Scientist: The most distinctive residue of this site is a target phenylalanine that both helices of our 67-residue minibinder lean on. The target is a LisH domain-containing protein from Tritrichomonadida.

Target sequence: MEFLTGFIQSTQQSVVDGAQELAEEKNIKQKIFNEAQEYAQLIANHIKNPDSKPPPEFPPLPLDTDNDLIEYYFVLDFLESIGLKFSPTIFRYETQRTNEFVDRAFIRDSLNLRSYDKTPLLVQLIEEIRKSQEK

Starting binder: MSYKEELKEIVKNVIIPELESQLEEQIEGFIEAEQKGDLSEEDFKEALRKMRFIALIIMILQNAVKQ

A model of the two together, with the target as the first chain:
Amino acid sequence: MEFLTGFIQSTQQSVVDGAQELAEEKNIKQKIFNEAQEYAQLIANHIKNPDSKPPPEFPPLPLDTDNDLIEYYFVLDFLESIGLKFSPTIFRYETQRTNEFVDRAFIRDSLNLRSYDKTPLLVQLIEEIRKSQEK
Amino acid sequence: MSYKEELKEIVKNVIIPELESQLEEQIEGFIEAEQKGDLSEEDFKEALRKMRFIALIIMILQNAVKQ
């Protein structure tokens, strides 16, 4: 709550011109990446030590369209396919979907990709893109 | 080239730049809405959360392509 107030105050100070707008964008971008890093570190510490400070909770990120779901599942599938130990859990925490698993049947039906083997979805997508480009 | 290296190349050269473009678009929209006075407290929180989500994904993917 106090972080949000401080963030609002730092971003609402404005006299608008091109140079100030560019500086404001860079300042906001940097603050966003710092917040993301802090959140990721908090989650990683909690995975390693469940007695540590738990990550804050907030409403689940809405996945309102089929494209939202496709993007979500491709990222999750990619993270799991490369074998990172923390990244899939961090991704689930940020989206507040801690029990979410890739719905391969949905992807199969949406993009005509295979659901019956373990080939990563992005590899399958690359294969399909190459086929269409070779036409 | 193995499919793993090809996948890292697509993530690095296509997916990450697209996410960075989306993040910049969200920041520009956020600044524009703030200037118009259109942001409620809830809209502000939701915008920050979306931008943090995109930033976190960029950071995760950048780390993944280094592996």

Colleague: That is target Phe78. Farther along the interface, the binder covers target Phe33 and reaches target Glu94. All structures and binding effects here come from computed models of the complex, not from measurements.

Scientist: Each round mutates the running best binder. Can you tell me whether Glu34Gln/Arg52Tyr damages the interface?

Colleague: Yes, predicted binding suffers greatly. Binder Arg52, on helix 2, starts with salt bridges to target Glu35 and Glu94, while binder Glu34 only grazes the target. The variant cannot be placed reliably. Losing the positive charge is a plausible cause, though neither mutation is tested alone.

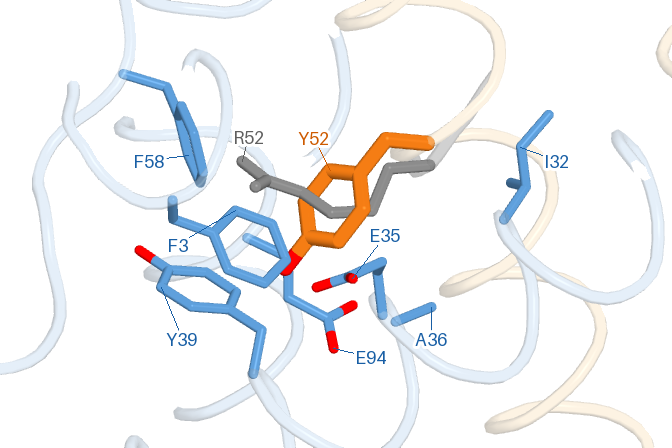
Arg52Tyr is shown with the old side chain in gray, the new in orange, and target residues including Glu35 and Glu94 in blue. Only one of the repeated predictions is pictured each time, with dashes for its possible hydrogen bonds; some don't hold up in repeat predictions, and the text doesn't count them.

Scientist: Does Arg52Asn/Met59His weaken or strengthen the association?

Colleague: It weakens it sharply in the prediction, leaving no dependable arrangement. Asparagine is short and uncharged, and histidine puts a polar ring where binder Met59 lies against target Phe33, Ala36 and Gln37. Either could be responsible.

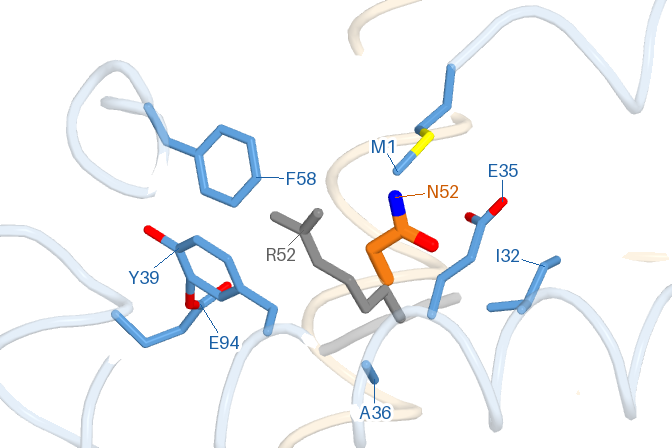
Arg52Asn appears with target Glu35, Phe58 and Glu94.

Scientist: True or false: with Val11Ile/Leu23Arg, the binder no longer binds as well as the running best.

Colleague: True, it is expected to bind less well. On helix 1, binder Val11 touches target Phe78, and binder Leu23 touches target Lys29 and Phe33. An arginine beside that lysine may be repelled, but the variant's placement is too uncertain to tell.

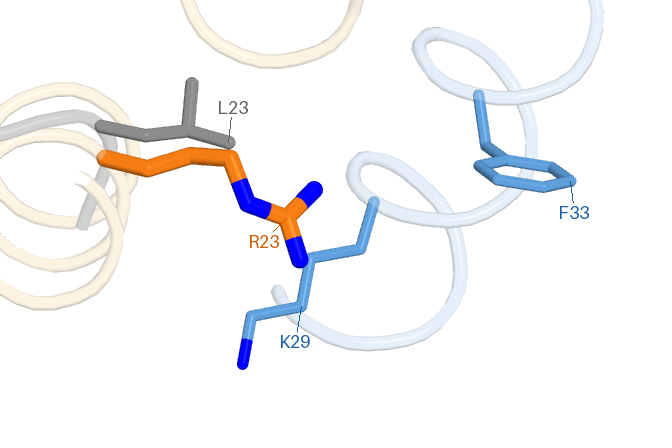
Leu23Arg is drawn beside target Lys29 and Phe33.

Scientist: Does Ile31Val/Arg52Lys damage the interface?

Colleague: Yes, binding likely suffers, and no convincing complex emerges. Valine trims a side chain resting on target Glu24, Glu25 and Ile28. Lysine keeps the charge, so arginine's reach and forked tip may matter too, although the pairing leaves that open.

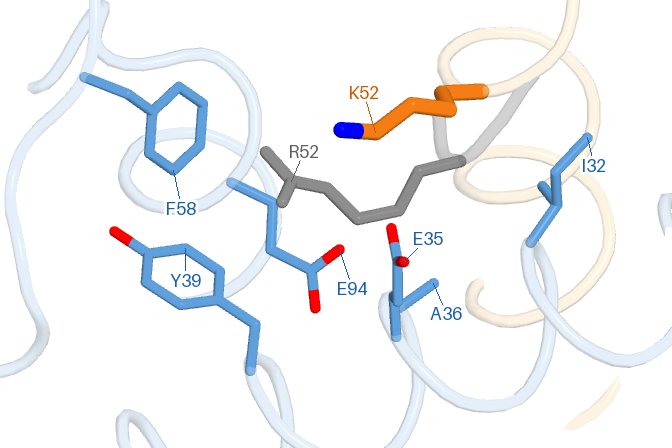
Arg52Lys appears among target Glu35, Tyr39 and Glu94.

Scientist: Does Phe53Arg weaken or strengthen the association?

Colleague: It strengthens it in the model and becomes the running best. The helix 2 phenylalanine lies against target Phe91, Glu94 and Thr95. Arginine instead forms a salt bridge with target Glu94, hydrogen-bonds to the backbone of target Pro59 and Glu94, and touches target Leu61. This acidic edge seems to suit a positively charged hydrogen-bond donor.

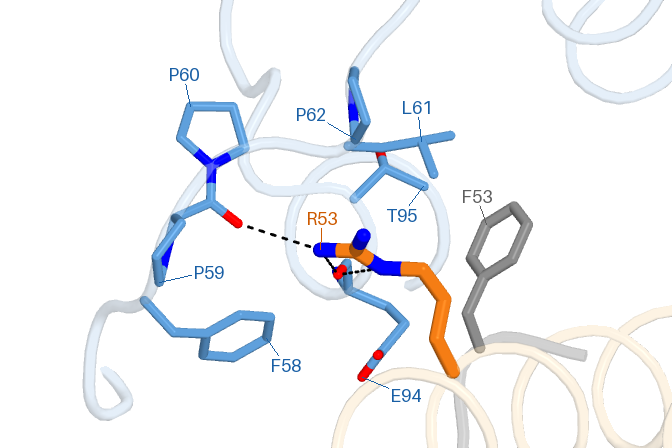
Phe53Arg is shown with target Pro59, Leu61, Glu94 and Thr95.

Scientist: True or false: Leu56Phe binds less well than the running best.

Colleague: True, predicted binding drops. Binder Leu56, on helix 2, meets target Ala36, Ile90 and Glu94. The ring also reaches target Tyr39, Ala40 and Ile43, but binder Arg52 loses its contact with Tyr39 and its bridge to Glu94. The extra bulk probably displaces a more valuable neighbor.

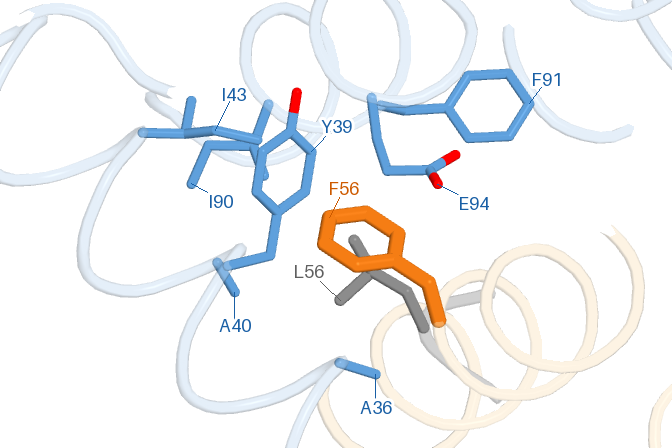
Leu56Phe sits among target Ala36, Tyr39, Ile43 and Glu94.

Scientist: Would Arg52Leu/Val65Ile damage the interface?

Colleague: Yes, binding likely suffers badly, with no reliable fit. Binder Val65 only brushes target Phe78, so suspicion falls on Arg52Leu, which cannot keep the salt bridge to target Glu94.

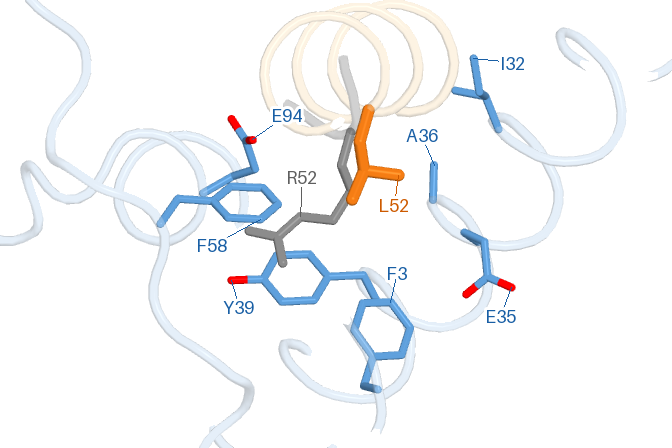
Arg52Leu is drawn with target Tyr39, Phe58 and Glu94.

Scientist: Does Arg53Glu weaken or strengthen binding?

Colleague: It weakens predicted binding severely, and the binder's position becomes uncertain. Glutamate cannot donate arginine's hydrogen bonds to the target backbone, and it presumably repels target Glu94.

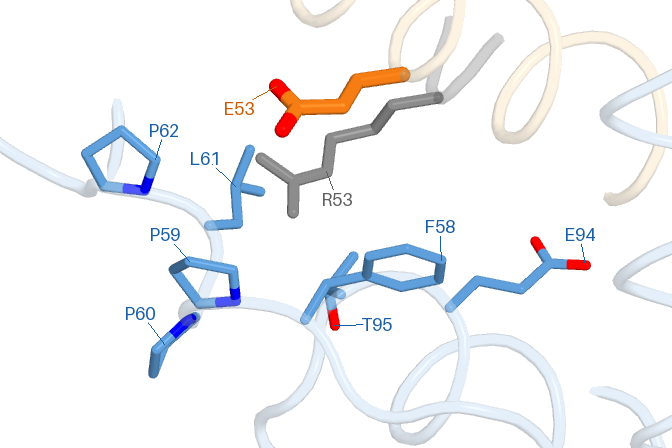
Arg53Glu appears beside target Pro59, Leu61 and Glu94.

Scientist: True or false: Ile31Ala/Leu61Ala falls short of the running best.

Colleague: True, it is modelled to bind less well. Binder Ala31 hardly reaches target Glu25 and Ile28, and binder Ala61 gives up the leucine's contact with target Phe78. Both remove nonpolar surface, which probably accounts for the loss.

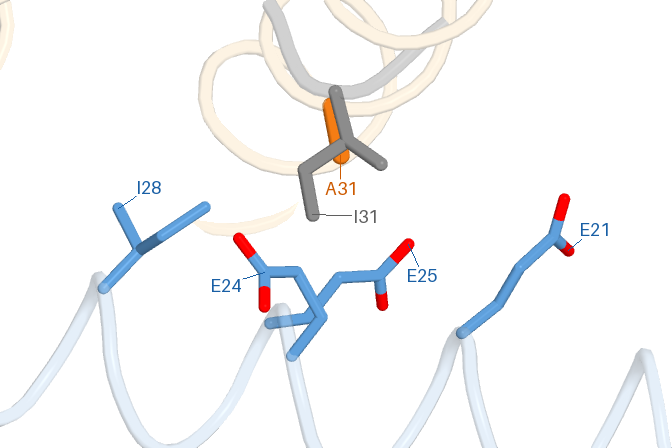
Ile31Ala is shown with target Glu24, Glu25 and Ile28.

Scientist: Can you tell me whether Leu7Ala/Gln22Arg damages the interface?

Colleague: No, it likely benefits binding, and both helix 1 mutations carry forward. Binder Ala7 keeps target Phe78 and Pro120 but releases Leu122 and Val123, while binder Ile10 picks up Leu122. Binder Arg22 forms a salt bridge with target Glu71, where glutamine has no lasting partner. The gain could come from the bridge, the repacking or both.

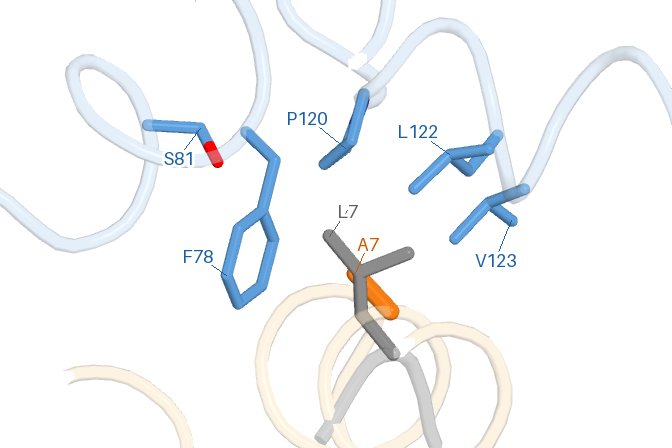
Leu7Ala is drawn with target Phe78, Pro120, Leu122 and Val123.

Scientist: Does Lys4Tyr/Ile27Val weaken or strengthen the association?

Colleague: Neither, by prediction, so the running best stays. Binder Tyr4 rests on target Pro120 and Val123, whereas lysine merely skims Ser81 and Ile82. Binder Val27 trades target Lys29 and Ile32 for Ile28. With neighboring contacts also rearranging, gains and losses seem to cancel.

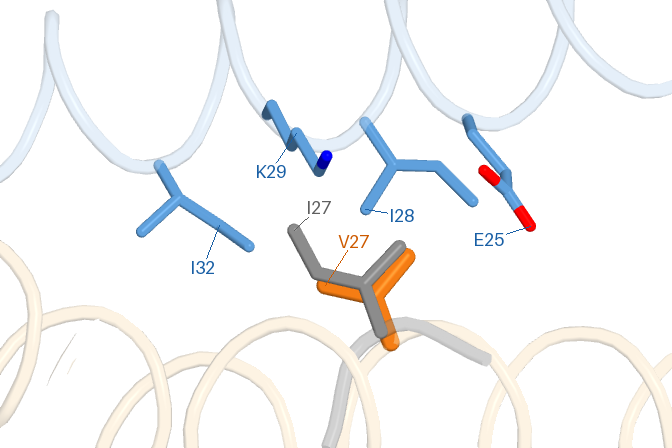
Ile27Val appears with target Glu25, Ile28, Lys29 and Ile32.

Scientist: True or false: Arg22Trp/Arg49His binds less well than the running best.

Colleague: True, computed binding declines. Binder His49 touches target Phe58 as the arginine does, but binder Trp22 finds no stable contact. Losing the bridge to target Glu71 is the likelier explanation.

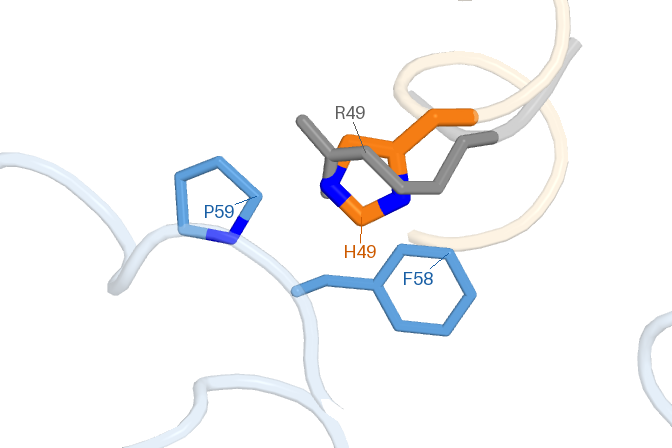
Arg49His is shown beside target Phe58 and Pro59.

Scientist: Does Leu48Asp/Met59Leu damage the interface?

Colleague: No, binding likely improves, and this helix 2 pair joins the running best. Binder Leu59 keeps target Phe33 and Gln37 and adds Ala36, while binder Ile58 regains Phe33. Binder Asp48 replaces a barely engaged leucine and sits near target Glu35, a like charge. Its contacts don't explain a gain, so snugger packing around Phe33 is my tentative reading.

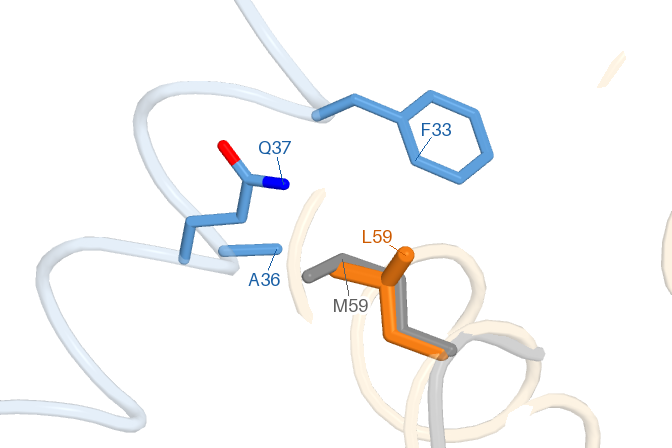
Met59Leu is drawn with target Phe33, Ala36 and Gln37.

Scientist: Does Tyr3Asp/Ile31Val weaken or strengthen binding?

Colleague: Neither, in the model, and it is not kept. Binder Asp3 retains target Pro120, drops Thr119 and Val123, and approaches the like-charged Glu127. Binder Val31 retains only target Glu24. These ends of helix 1 appear to tolerate some trimming.

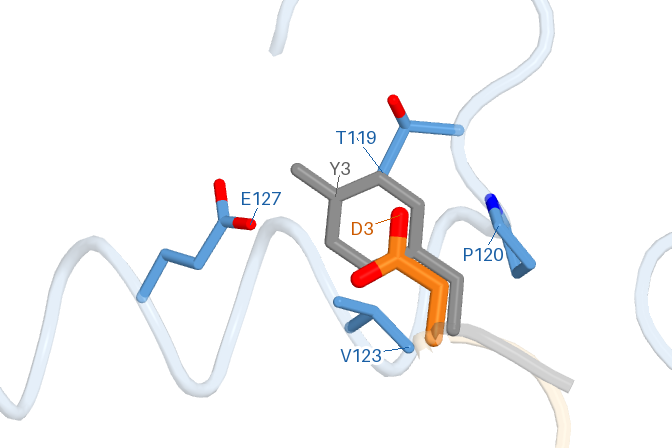
Tyr3Asp appears with target Thr119, Pro120, Val123 and Glu127.

Scientist: True or false: Tyr3Asp alone binds less well than the running best.

Colleague: False, it is predicted to bind about as well, and the running best is unchanged. Aspartate touches only target Pro120, so the tyrosine's wider contacts look dispensable. Comparison with the previous round also suggests that Ile31Val is nearly neutral, pointing to lysine as the problem in Ile31Val/Arg52Lys.

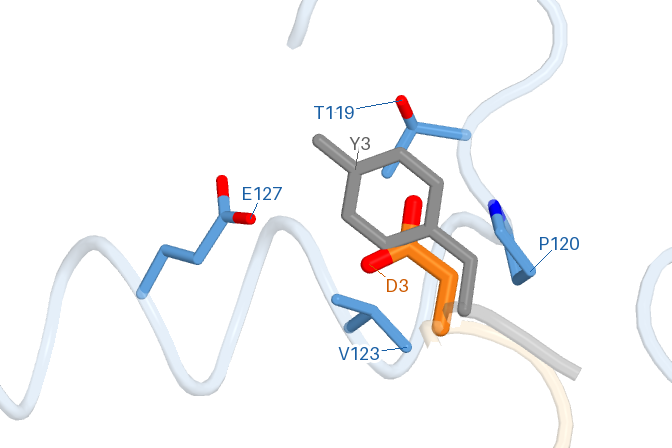
Tyr3Asp is shown near target Thr119, Pro120 and Val123.

Scientist: Would Val11Arg/Leu61His damage the interface?

Colleague: Yes, binding likely suffers heavily, with no trustworthy placement. Binder Val11 and Leu61 both cover target Phe78, and the leucine also meets target Leu79. Charged or polar groups probably fit this greasy patch poorly.

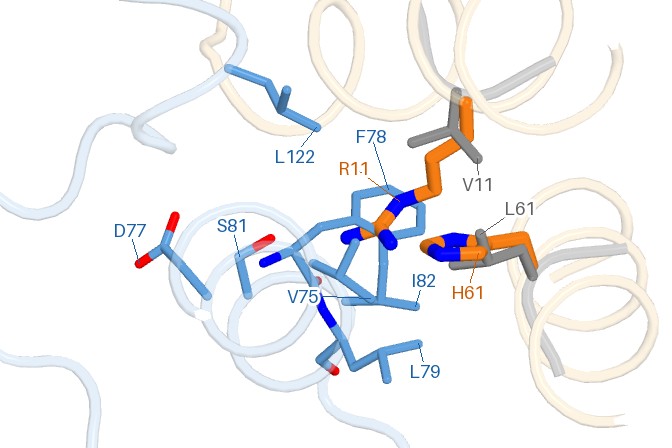
Val11Arg/Leu61His is overlaid on the earlier design's pose, with target Val75, Phe78 and Leu79.

Scientist: Does Phe30Leu/Leu56Ile weaken or strengthen the association?

Colleague: It weakens it greatly in the prediction. Binder Leu30 loses the ring's contact with target Ile28, and binder Ile56 exchanges target Ala40 for Tyr39. Together with Leu56Phe, that hints that position 56 is sensitive to shape, but these modest changes don't fully explain so large a drop.

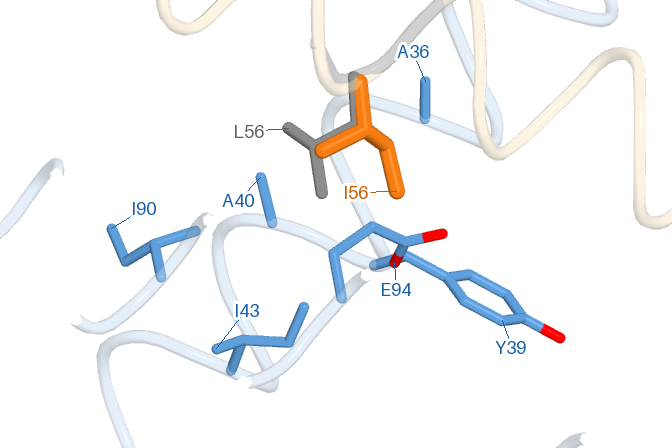
Leu56Ile sits among target Ala36, Tyr39, Ala40 and Glu94.

Scientist: True or false: with Ala55Ser/Leu61Tyr, the binder no longer matches the running best.

Colleague: True, it is expected to bind far less well. Binder Ser55 loses alanine's contact with target Phe33, and binder Tyr61 keeps target Phe78 but swaps Leu79 for Val75. The whole binder shifts, perhaps to accommodate the larger, more polar side chains. A new bridge from binder Arg53 to target Asp68 does not compensate.

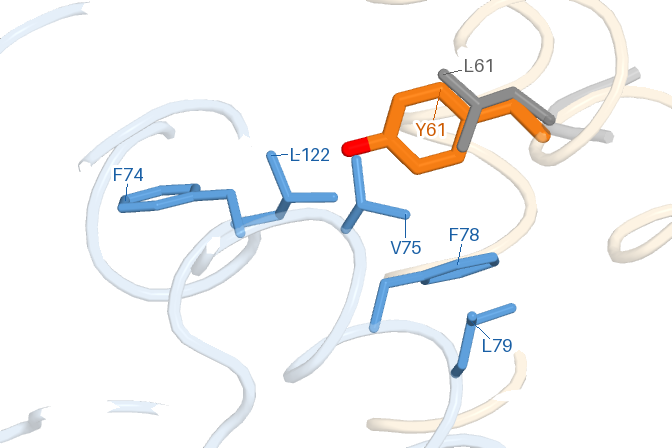
Leu61Tyr is drawn with target Val75, Phe78 and Leu79.

Scientist: Which design is best overall?

Colleague: The one carrying Leu7Ala/Gln22Arg/Leu48Asp/Phe53Arg/Met59Leu. It is predicted to bind far better than the start, with a confidently modelled interface.

Final binder: MSYKEEAKEIVKNVIIPELESRLEEQIEGFIEAEQKGDLSEEDFKEADRKMRRIALIILILQNAVKQ

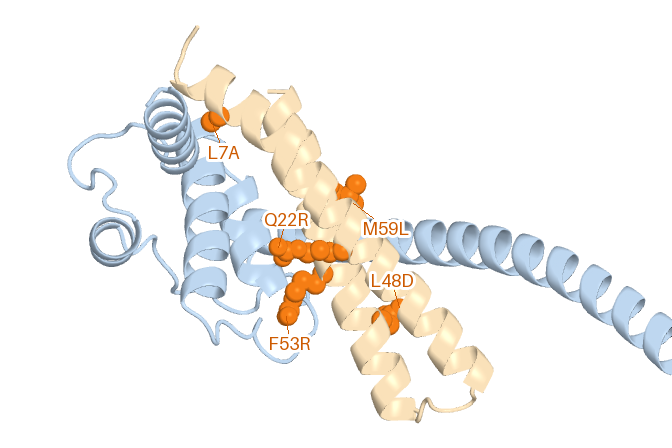
The final complex shows the target in pale blue and the binder in pale orange, with side chains that differ from the start as orange spheres.

Scientist: So what does this target want from a binder?

Colleague: The predictions favor arginines at binder positions 52 and 53, both pairing with target Glu94. Position 53 has the cleanest evidence, since 52 only changes alongside other mutations. An arginine at 22, facing target Glu71, probably helps too.

They also favor nonpolar side chains of fitting size: binder Val11 and Leu61 on target Phe78, binder Leu23, Ala55 and Leu59 around target Phe33, and binder Leu56 against target Ala36. Much of that rests on paired mutations. Binder positions 3, 4 and 27 look more forgiving, and 31 accepts valine.

They argue against replacing binder Arg52, placing an acid at 53, crowding 56 with an aromatic ring, or bringing polar groups onto the patches around target Phe33 and Phe78.